Biochemist: How does a small protein grip a site that mixes exposed strand backbone, charged side chains and hydrophobic patches? The target is a putative quercetin 2,3-dioxygenase from Eubacteriales, and the design is a 63-residue minibinder.

Target: MERKVKKQVTGFRTQDGAGVKLVRVLGHATVEDFDPILMLDSFDSTNPDDYTAGFPLHPHRGIETISYVYRGKMTHRDSLGNEDTIGDGEVQWMTAGSGILHEERLPASERMLGVQLKCTHSIGHIF

Starting binder: ETYVILEEDDDGKLWLIAYLSEFTLEIIKDRFFLRISIRDLDDDDVVEIVLDPDGRRRRVRRR

Co-folded model of the target and the binder:
Amino acid sequence: MERKVKKQVTGFRTQDGAGVKLVRVLGHATVEDFDPILMLDSFDSTNPDDYTAGFPLHPHRGIETISYVYRGKMTHRDSLGNEDTIGDGEVQWMTAGSGILHEERLPASERMLGVQLKCTHSIGHIF
Amino acid sequence: ETYVILEEDDDGKLWLIAYLSEFTLEIIKDRFFLRISIRDLDDDDVVEIVLDPDGRRRRVRRR
Repeated sequence: MERKVKKQVTGFRTQDGAGVKLVRVLGHATVEDFDPILMLDSFDSTNPDDYTAGFPLHPHRGIETISYVYRGKMTHRDSLGNEDTIGDGEVQWMTAGSGILHEERLPASERMLGVQLKCTHSIGHIF
Repeated sequence: ETYVILEEDDDGKLWLIAYLSEFTLEIIKDRFFLRISIRDLDDDDVVEIVLDPDGRRRRVRRR
């Protein structure tokens, strides 16, 4: 069985949240080709000033968020009082159905290396 | 140098492979599921996450 390359997308450096520096590999410009994937962001930094500002409390609706930390830490909190911190080799999977507020922090670490993937949780549209 | 390649296999399944500094992320899209695999460049450990069409079910595997 052979696979053929259809498209290649190179990520670009940008900032999001309260000033977190990241590489956005997939985003608004790629959603039609990569449905149901809305966003793929990667973090790789040895300078805490690049990422410790975090992603302040913000609303999510209809989104699955998957975060993977290769090195470092990521803390997720939501308006329901749930809090979880993941570190090296760990995955956080959050489902936001309706009207939930959440925040994410990236504590200072020797290296912050990981990814965050967001995909639509629309009924019947993920697949 | 972070990038994603979209491929299609002979069965029509879409494969998304993200090349990141120390690992690759592979996403397979099928009508029935979205499978996400993470492969460490330094070892054979695979983390698999399956998004199930009927429940958006969470499945996280680490080894």

Structural biologist: Every structure and outcome here is a computed prediction, untested by experiment. Each mutant is built from the best design so far and replaces it only if it does better.

Biochemist: Would E7L, D10L, E22K and F23Y together disrupt binding?

Structural biologist: Yes, predicted binding is severely disrupted. Originally, binder Glu7 and Glu22 form salt bridges with target Arg3 and Arg111, while binder Phe23 lies against target Tyr68, Tyr70 and Val115. The mutant cannot be placed reliably, so the cause is unclear.

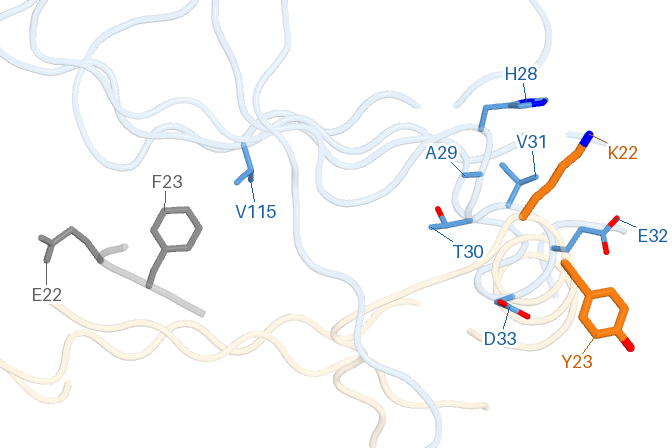
F23Y and E22K are laid onto the earlier pose, with old side chains gray, new ones orange and target residues, including His28, Asp33 and Val115, blue. The close-ups each come from a single predicted structure, whose polar contacts are dashed; some don't hold up in repeat predictions, and the text doesn't count them.

Biochemist: Is V47I enhancing, neutral or detrimental for affinity?

Structural biologist: Neutral, as modelled. The longer side chain keeps target Val91 and reaches Tyr68, without evident benefit.

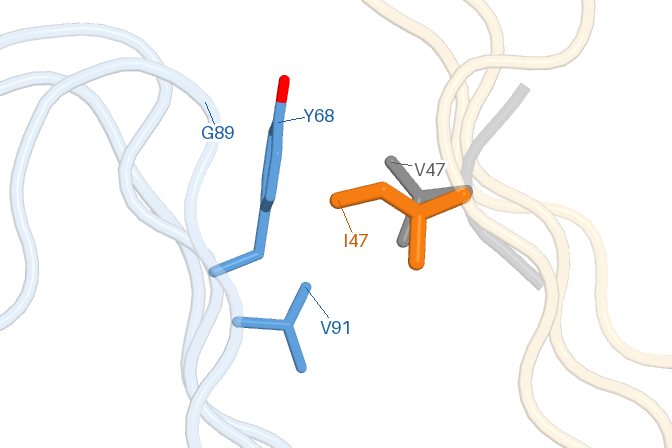
V47I is shown with target Tyr68, Gly89 and Val91.

Biochemist: Do D10T, E26Y, R31I and R62D damage the interface?

Structural biologist: No, binding is expected to hold. Binder Glu26 loses its salt bridge to target Arg3, which suggests that pair is dispensable. The other edited positions have little contact to lose.

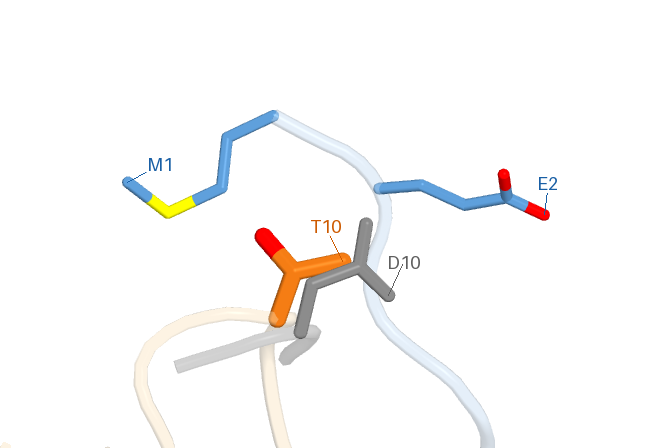
D10T is shown with target Met1 and Glu2.

Biochemist: I'm deciding whether to order L16Y. Does it bind better or worse?

Structural biologist: Better; predicted binding improves, and the edit is carried forward. On the binder's second strand, Leu16 touches target Phe34. Tyrosine keeps that contact, reaches target Ile37 and hydrogen-bonds to the backbone of Asp35. A ring with a polar tip seems to suit this hydrophobic patch bordered by backbone.

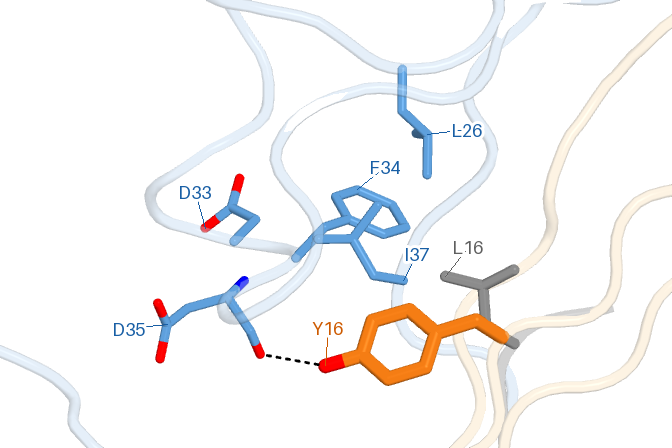
L16Y is shown with target Phe34, Asp35 and Ile37.

Biochemist: After I5V, E7D, D10G and F23L, does the binder attach better?

Structural biologist: No, it is predicted to attach less well. Binder Leu23 keeps target Tyr68 and Tyr70 but loses Leu113, Gly114 and Val115, perhaps underfilling that patch. Binder Asp7 still pairs with target Arg3, while binder Gly10 loses a backbone hydrogen bond, so the blame may be shared.

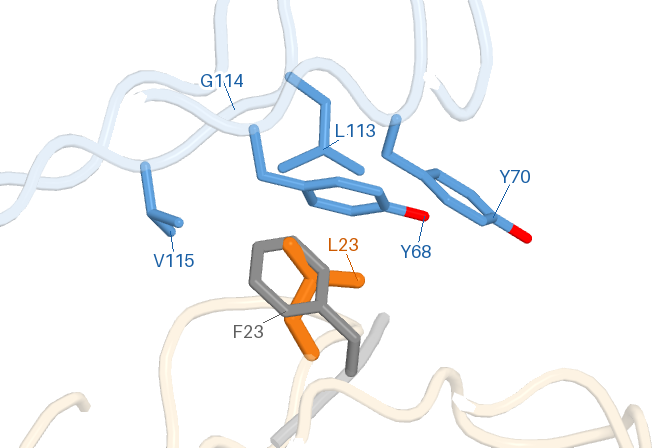
F23L is shown with target Tyr68, Tyr70, Leu113 and Val115.

Biochemist: Would W15Y, I49L, L51E and R58I disrupt binding?

Structural biologist: No, modelled binding looks undisturbed. Binder Tyr15 rests on target Arg3 as tryptophan does. Binder positions 49 and 51 largely withdraw from target Trp93, but binder Leu49 and Ile58 meet target Val91, possibly compensating.

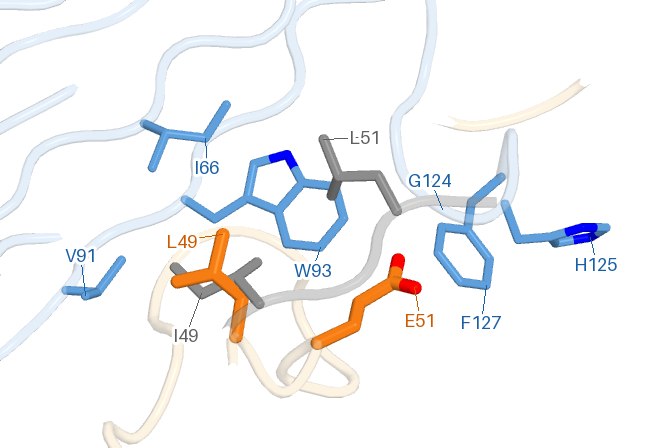
L51E and I49L are shown with target Ile66, Val91 and Trp93, the old binder laid onto the new pose.

Biochemist: How would you classify I5V, L20F and I27V: enhancing, neutral or detrimental?

Structural biologist: Enhancing, by prediction, and all three are kept. In a binder loop, Leu20 touches only target Val115, whereas phenylalanine also reaches Leu40 and Ser42. Binder Val5 keeps its partners, and Val27 gives up target Leu117. The ring's broader coverage is a plausible cause, though it is not isolated.

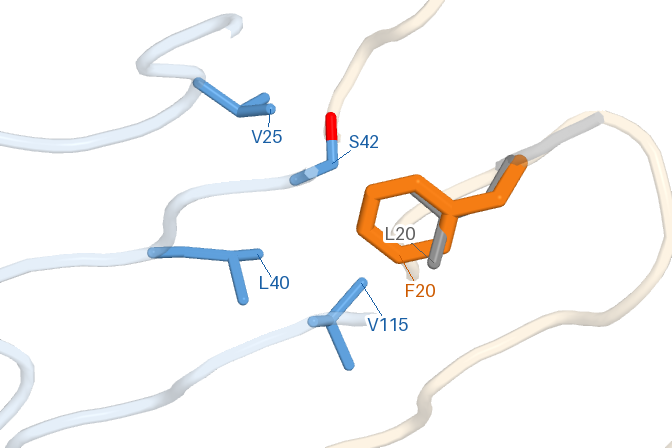
L20F is shown with target Val25, Leu40, Ser42 and Val115.

Biochemist: Can you tell whether E1M, L6A, W15Y and E22K damage the interface?

Structural biologist: They are predicted to benefit binding, making this the best design so far. Binder Met1 gains contact with target Thr10. Binder Ala6 stops pressing against target Lys6 and Lys7 but keeps its backbone hydrogen bonds to them. Binder Tyr15 stays on target Arg3, and position 22 loses its salt bridge to target Arg111. These contacts don't single out a cause.

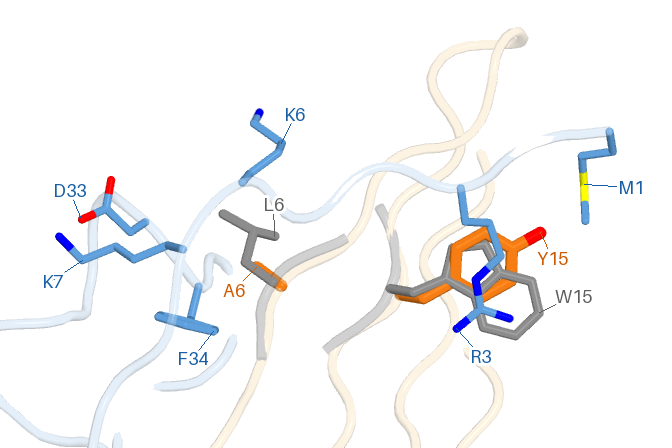
L6A and W15Y are shown with target Arg3, Lys6, Lys7 and Phe34.

Biochemist: If I order I49L, should I expect better or worse binding?

Structural biologist: Neither; the prediction is about the same. Both isomers touch target Ile66, Val91 and Trp93, a patch that apparently accepts either shape.

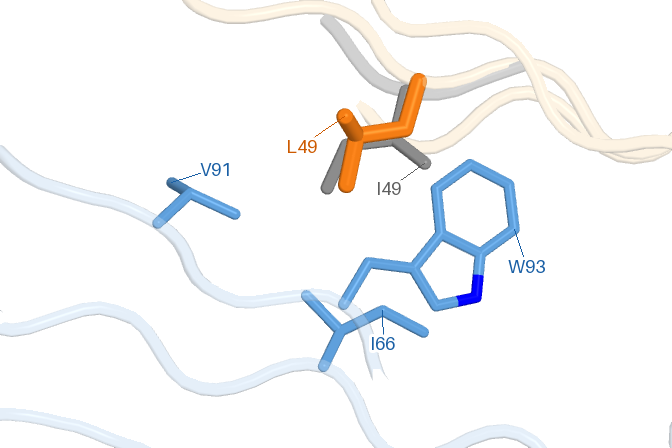
I49L is shown with target Ile66, Val91 and Trp93.

Biochemist: Does the binder attach better after R58L?

Structural biologist: No, about as before in the model. Binder Arg58 lies against target Trp93 and hydrogen-bonds to its backbone. Leucine only grazes it, so those interactions seem to add little.

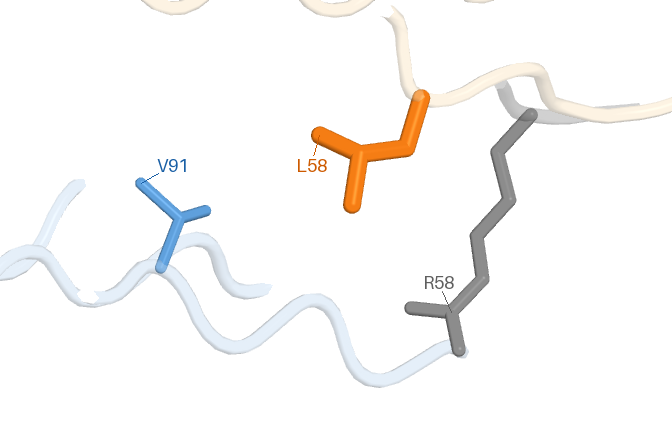
R58L is shown with target Val91, the old binder laid onto the new pose.

Biochemist: Would A6V, L14F, F20L and F33V disrupt binding?

Structural biologist: Yes, predicted binding falls sharply. Binder Leu20 loses target Leu40 and Ser42, while binder Val6 adds bulk against target Lys7. Either could hurt. Binder positions 14 and 33 hardly reach the target before or after, though they might affect the fold.

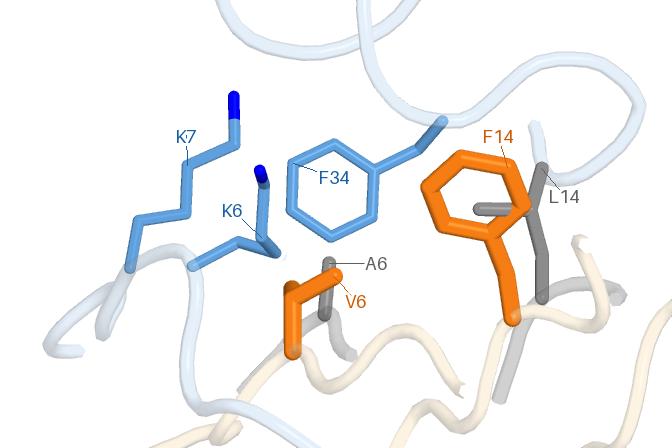
A6V and L14F are shown with target Lys6, Lys7 and Phe34.

Biochemist: Are A6L, Y16F, D30F and L51Y enhancing, neutral or detrimental together?

Structural biologist: Detrimental to predicted affinity. Without the hydroxyl, binder Phe16 keeps target Phe34 and Ile37 but loses the hydrogen bond to Asp35, a plausible cost. However, binder Tyr51 also loses target Glu64 and Ile126, and binder Leu6 again presses on the target's lysines.

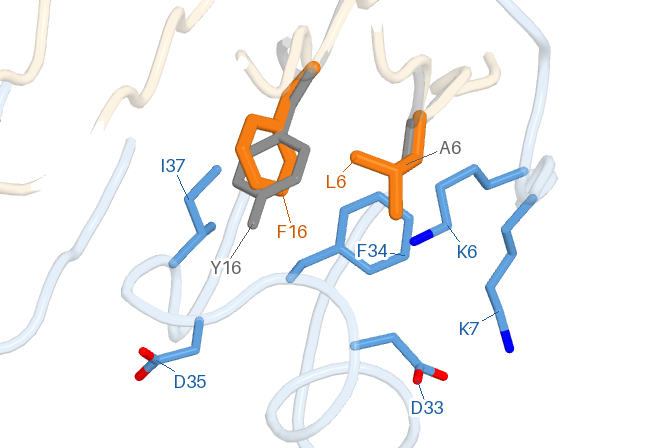
A6L and Y16F are shown with target Lys6, Phe34, Asp35 and Ile37.

Biochemist: Do I17F, F20L and F23V damage the interface?

Structural biologist: Yes, binding is expected to suffer badly. Binder Val23 loses target Tyr70 and Leu113, probably because it is too short. Binder Leu20 keeps its partners this time and adds target Val25, while binder position 17 stays peripheral. Removing both rings may still leave the surface less well filled.

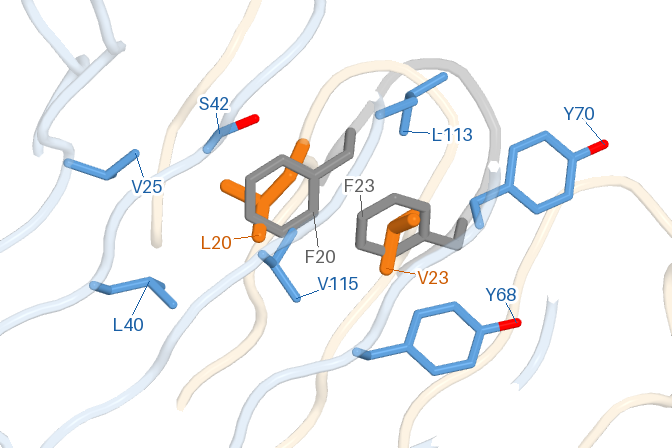
F20L and F23V are shown with target Leu40, Tyr68, Tyr70 and Val115.

Biochemist: I'm considering ordering A6R, E8K, D30T and L34M together. Better or worse than the best design so far?

Structural biologist: Worse; computed binding drops. E8K replaces a salt bridge to target Lys6 with like charges, which probably repel. Binder Arg6 gains a hydrogen bond to the backbone of target Asp33 but brings more positive charge to that basic strand. Binder Met34 trades target Ile126 for Cys119.

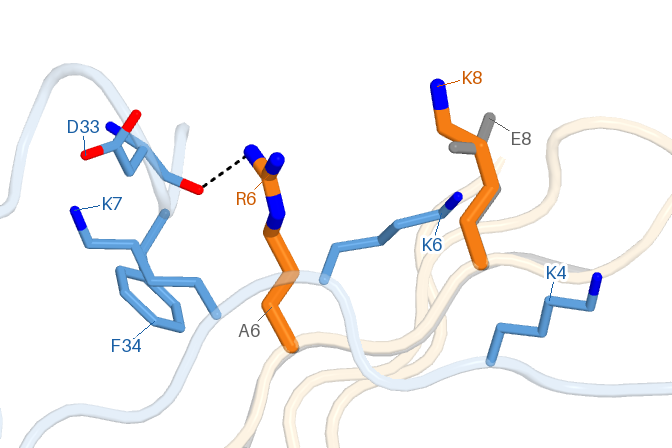
A6R and E8K are shown with target Lys4, Lys6, Lys7 and Asp33.

Biochemist: After E7Y, L14V, L25M and L34F, does it attach better?

Structural biologist: No, less well in the model. Binder Tyr7 cannot keep glutamate's salt bridge to target Arg3, which may contribute. Binder Phe34 trades target Ile126 for Cys119, and binder Lys29 loses its hydrogen bond to target Asp35. The other edited residues stay marginal.

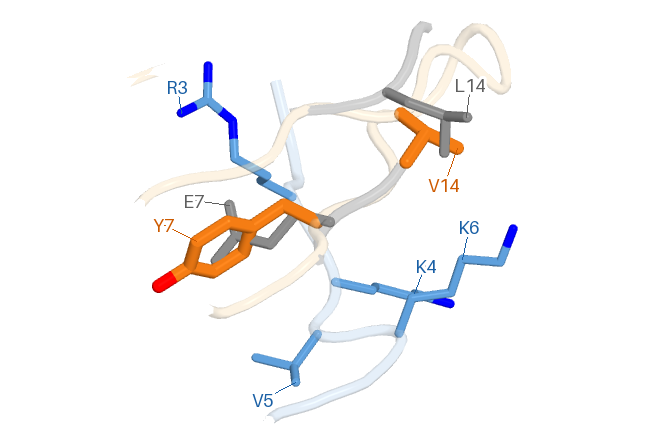
E7Y and L14V are shown with target Arg3, Lys4, Val5 and Lys6.

Biochemist: Would T2P, A6E, F33G and L51R disrupt binding?

Structural biologist: Yes, predicted binding weakens. Binder Glu6 and Arg51 gain salt bridges to target Lys7 and Glu64, but the former leaves target Phe34, and the latter Ile126 and Phe127. The charge pairs may not repay the lost hydrophobic contact, and proline and glycine could also disturb the binder's backbone.

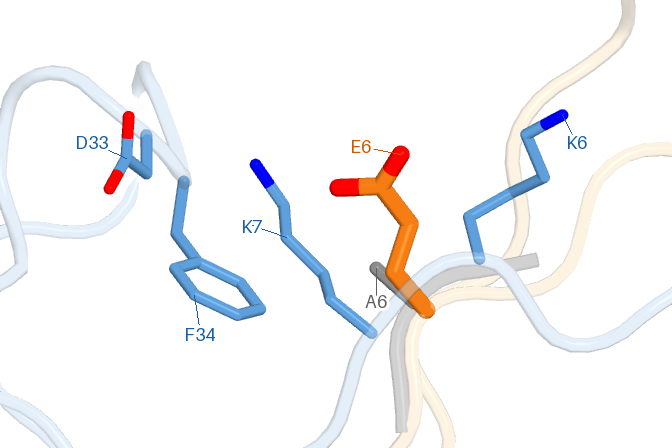
A6E is shown with target Lys6, Lys7, Asp33 and Phe34.

Biochemist: How do V4A, D30S, V47I and R58L classify: enhancing, neutral or detrimental?

Structural biologist: Enhancing, as computed, and all four are kept. Binder Ala4 retains its backbone bond to target Val9 but loses Val25, and binder Ser30 stays peripheral. Binder Ile47 adds target Tyr68, and binder Leu58 rests on target Trp93. Those last two edits are each neutral alone in earlier designs, and the contacts don't explain the gain.

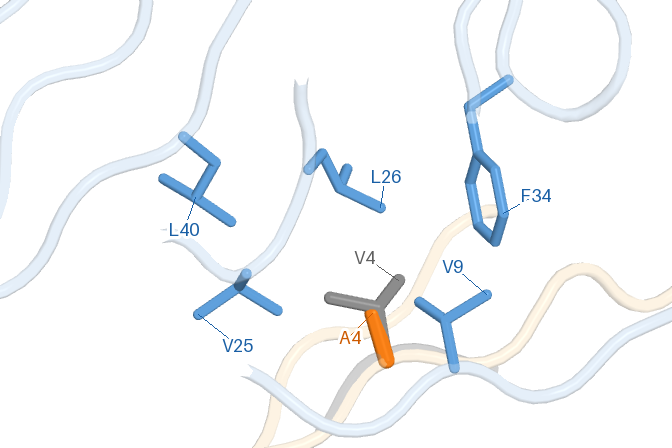
V4A is shown with target Val9, Val25, Leu26 and Phe34.

Biochemist: Do A6Q, I17Y, A18I and L34W damage the interface?

Structural biologist: Yes, modelled binding suffers greatly. Binder Gln6, Tyr17 and Ile18 gain contacts with target Asp33, Arg3 and Leu40, respectively. However, binder Glu7 and Glu26 lose their salt bridges to target Arg3, and binder Trp34 loses target Phe127. Four larger side chains may crowd the fit.

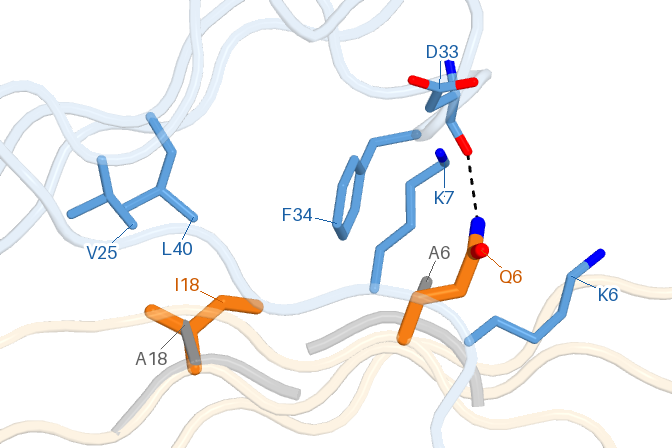
A6Q and A18I are shown with target Lys6, Asp33, Phe34 and Leu40.

Biochemist: Which design is best overall?

Structural biologist: The one combining E1M, V4A, I5V, L6A, W15Y, L16Y, L20F, E22K, I27V, D30S, V47I and R58L. It is predicted to bind far better than the start, with a confidently modelled interface.

Final binder: MTYAVAEEDDDGKLYYIAYFSKFTLEVIKSRFFLRISIRDLDDDDVIEIVLDPDGRRLRVRRR

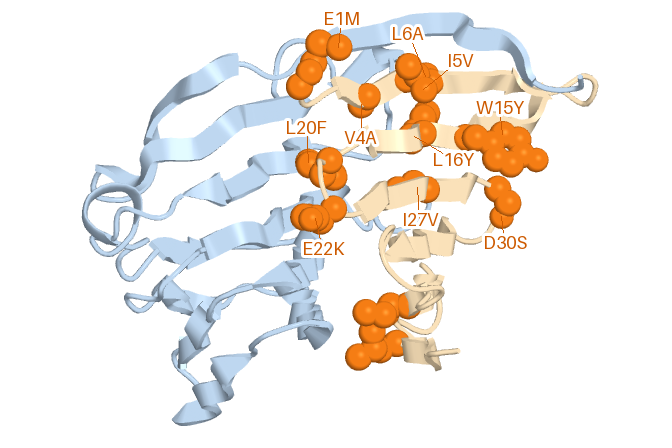
The final complex has the target pale blue, the binder pale orange and side chains that differ from the start as orange spheres.

Biochemist: What does this target want from a binder?

Structural biologist: The predictions favor a first strand that pairs with the target's backbone, with small residues at binder positions 4 and 6 and glutamates at 7 and 8 facing target Arg3 and Lys6. They also favor three binder aromatics: Tyr16 bonding to the backbone of target Asp35, Phe20 covering target Leu40 and Val115, and Phe23 spanning target Tyr68, Tyr70 and Leu113. Aliphatic residues at binder positions 47 and 49 suit the patch around target Val91.

They disfavor enlarging binder Ala6, replacing those glutamates or aromatics, and exchanging binder Leu34 for longer or bulkier residues. Only L16Y shows its benefit alone, so the other preferences are largely inferred from grouped edits.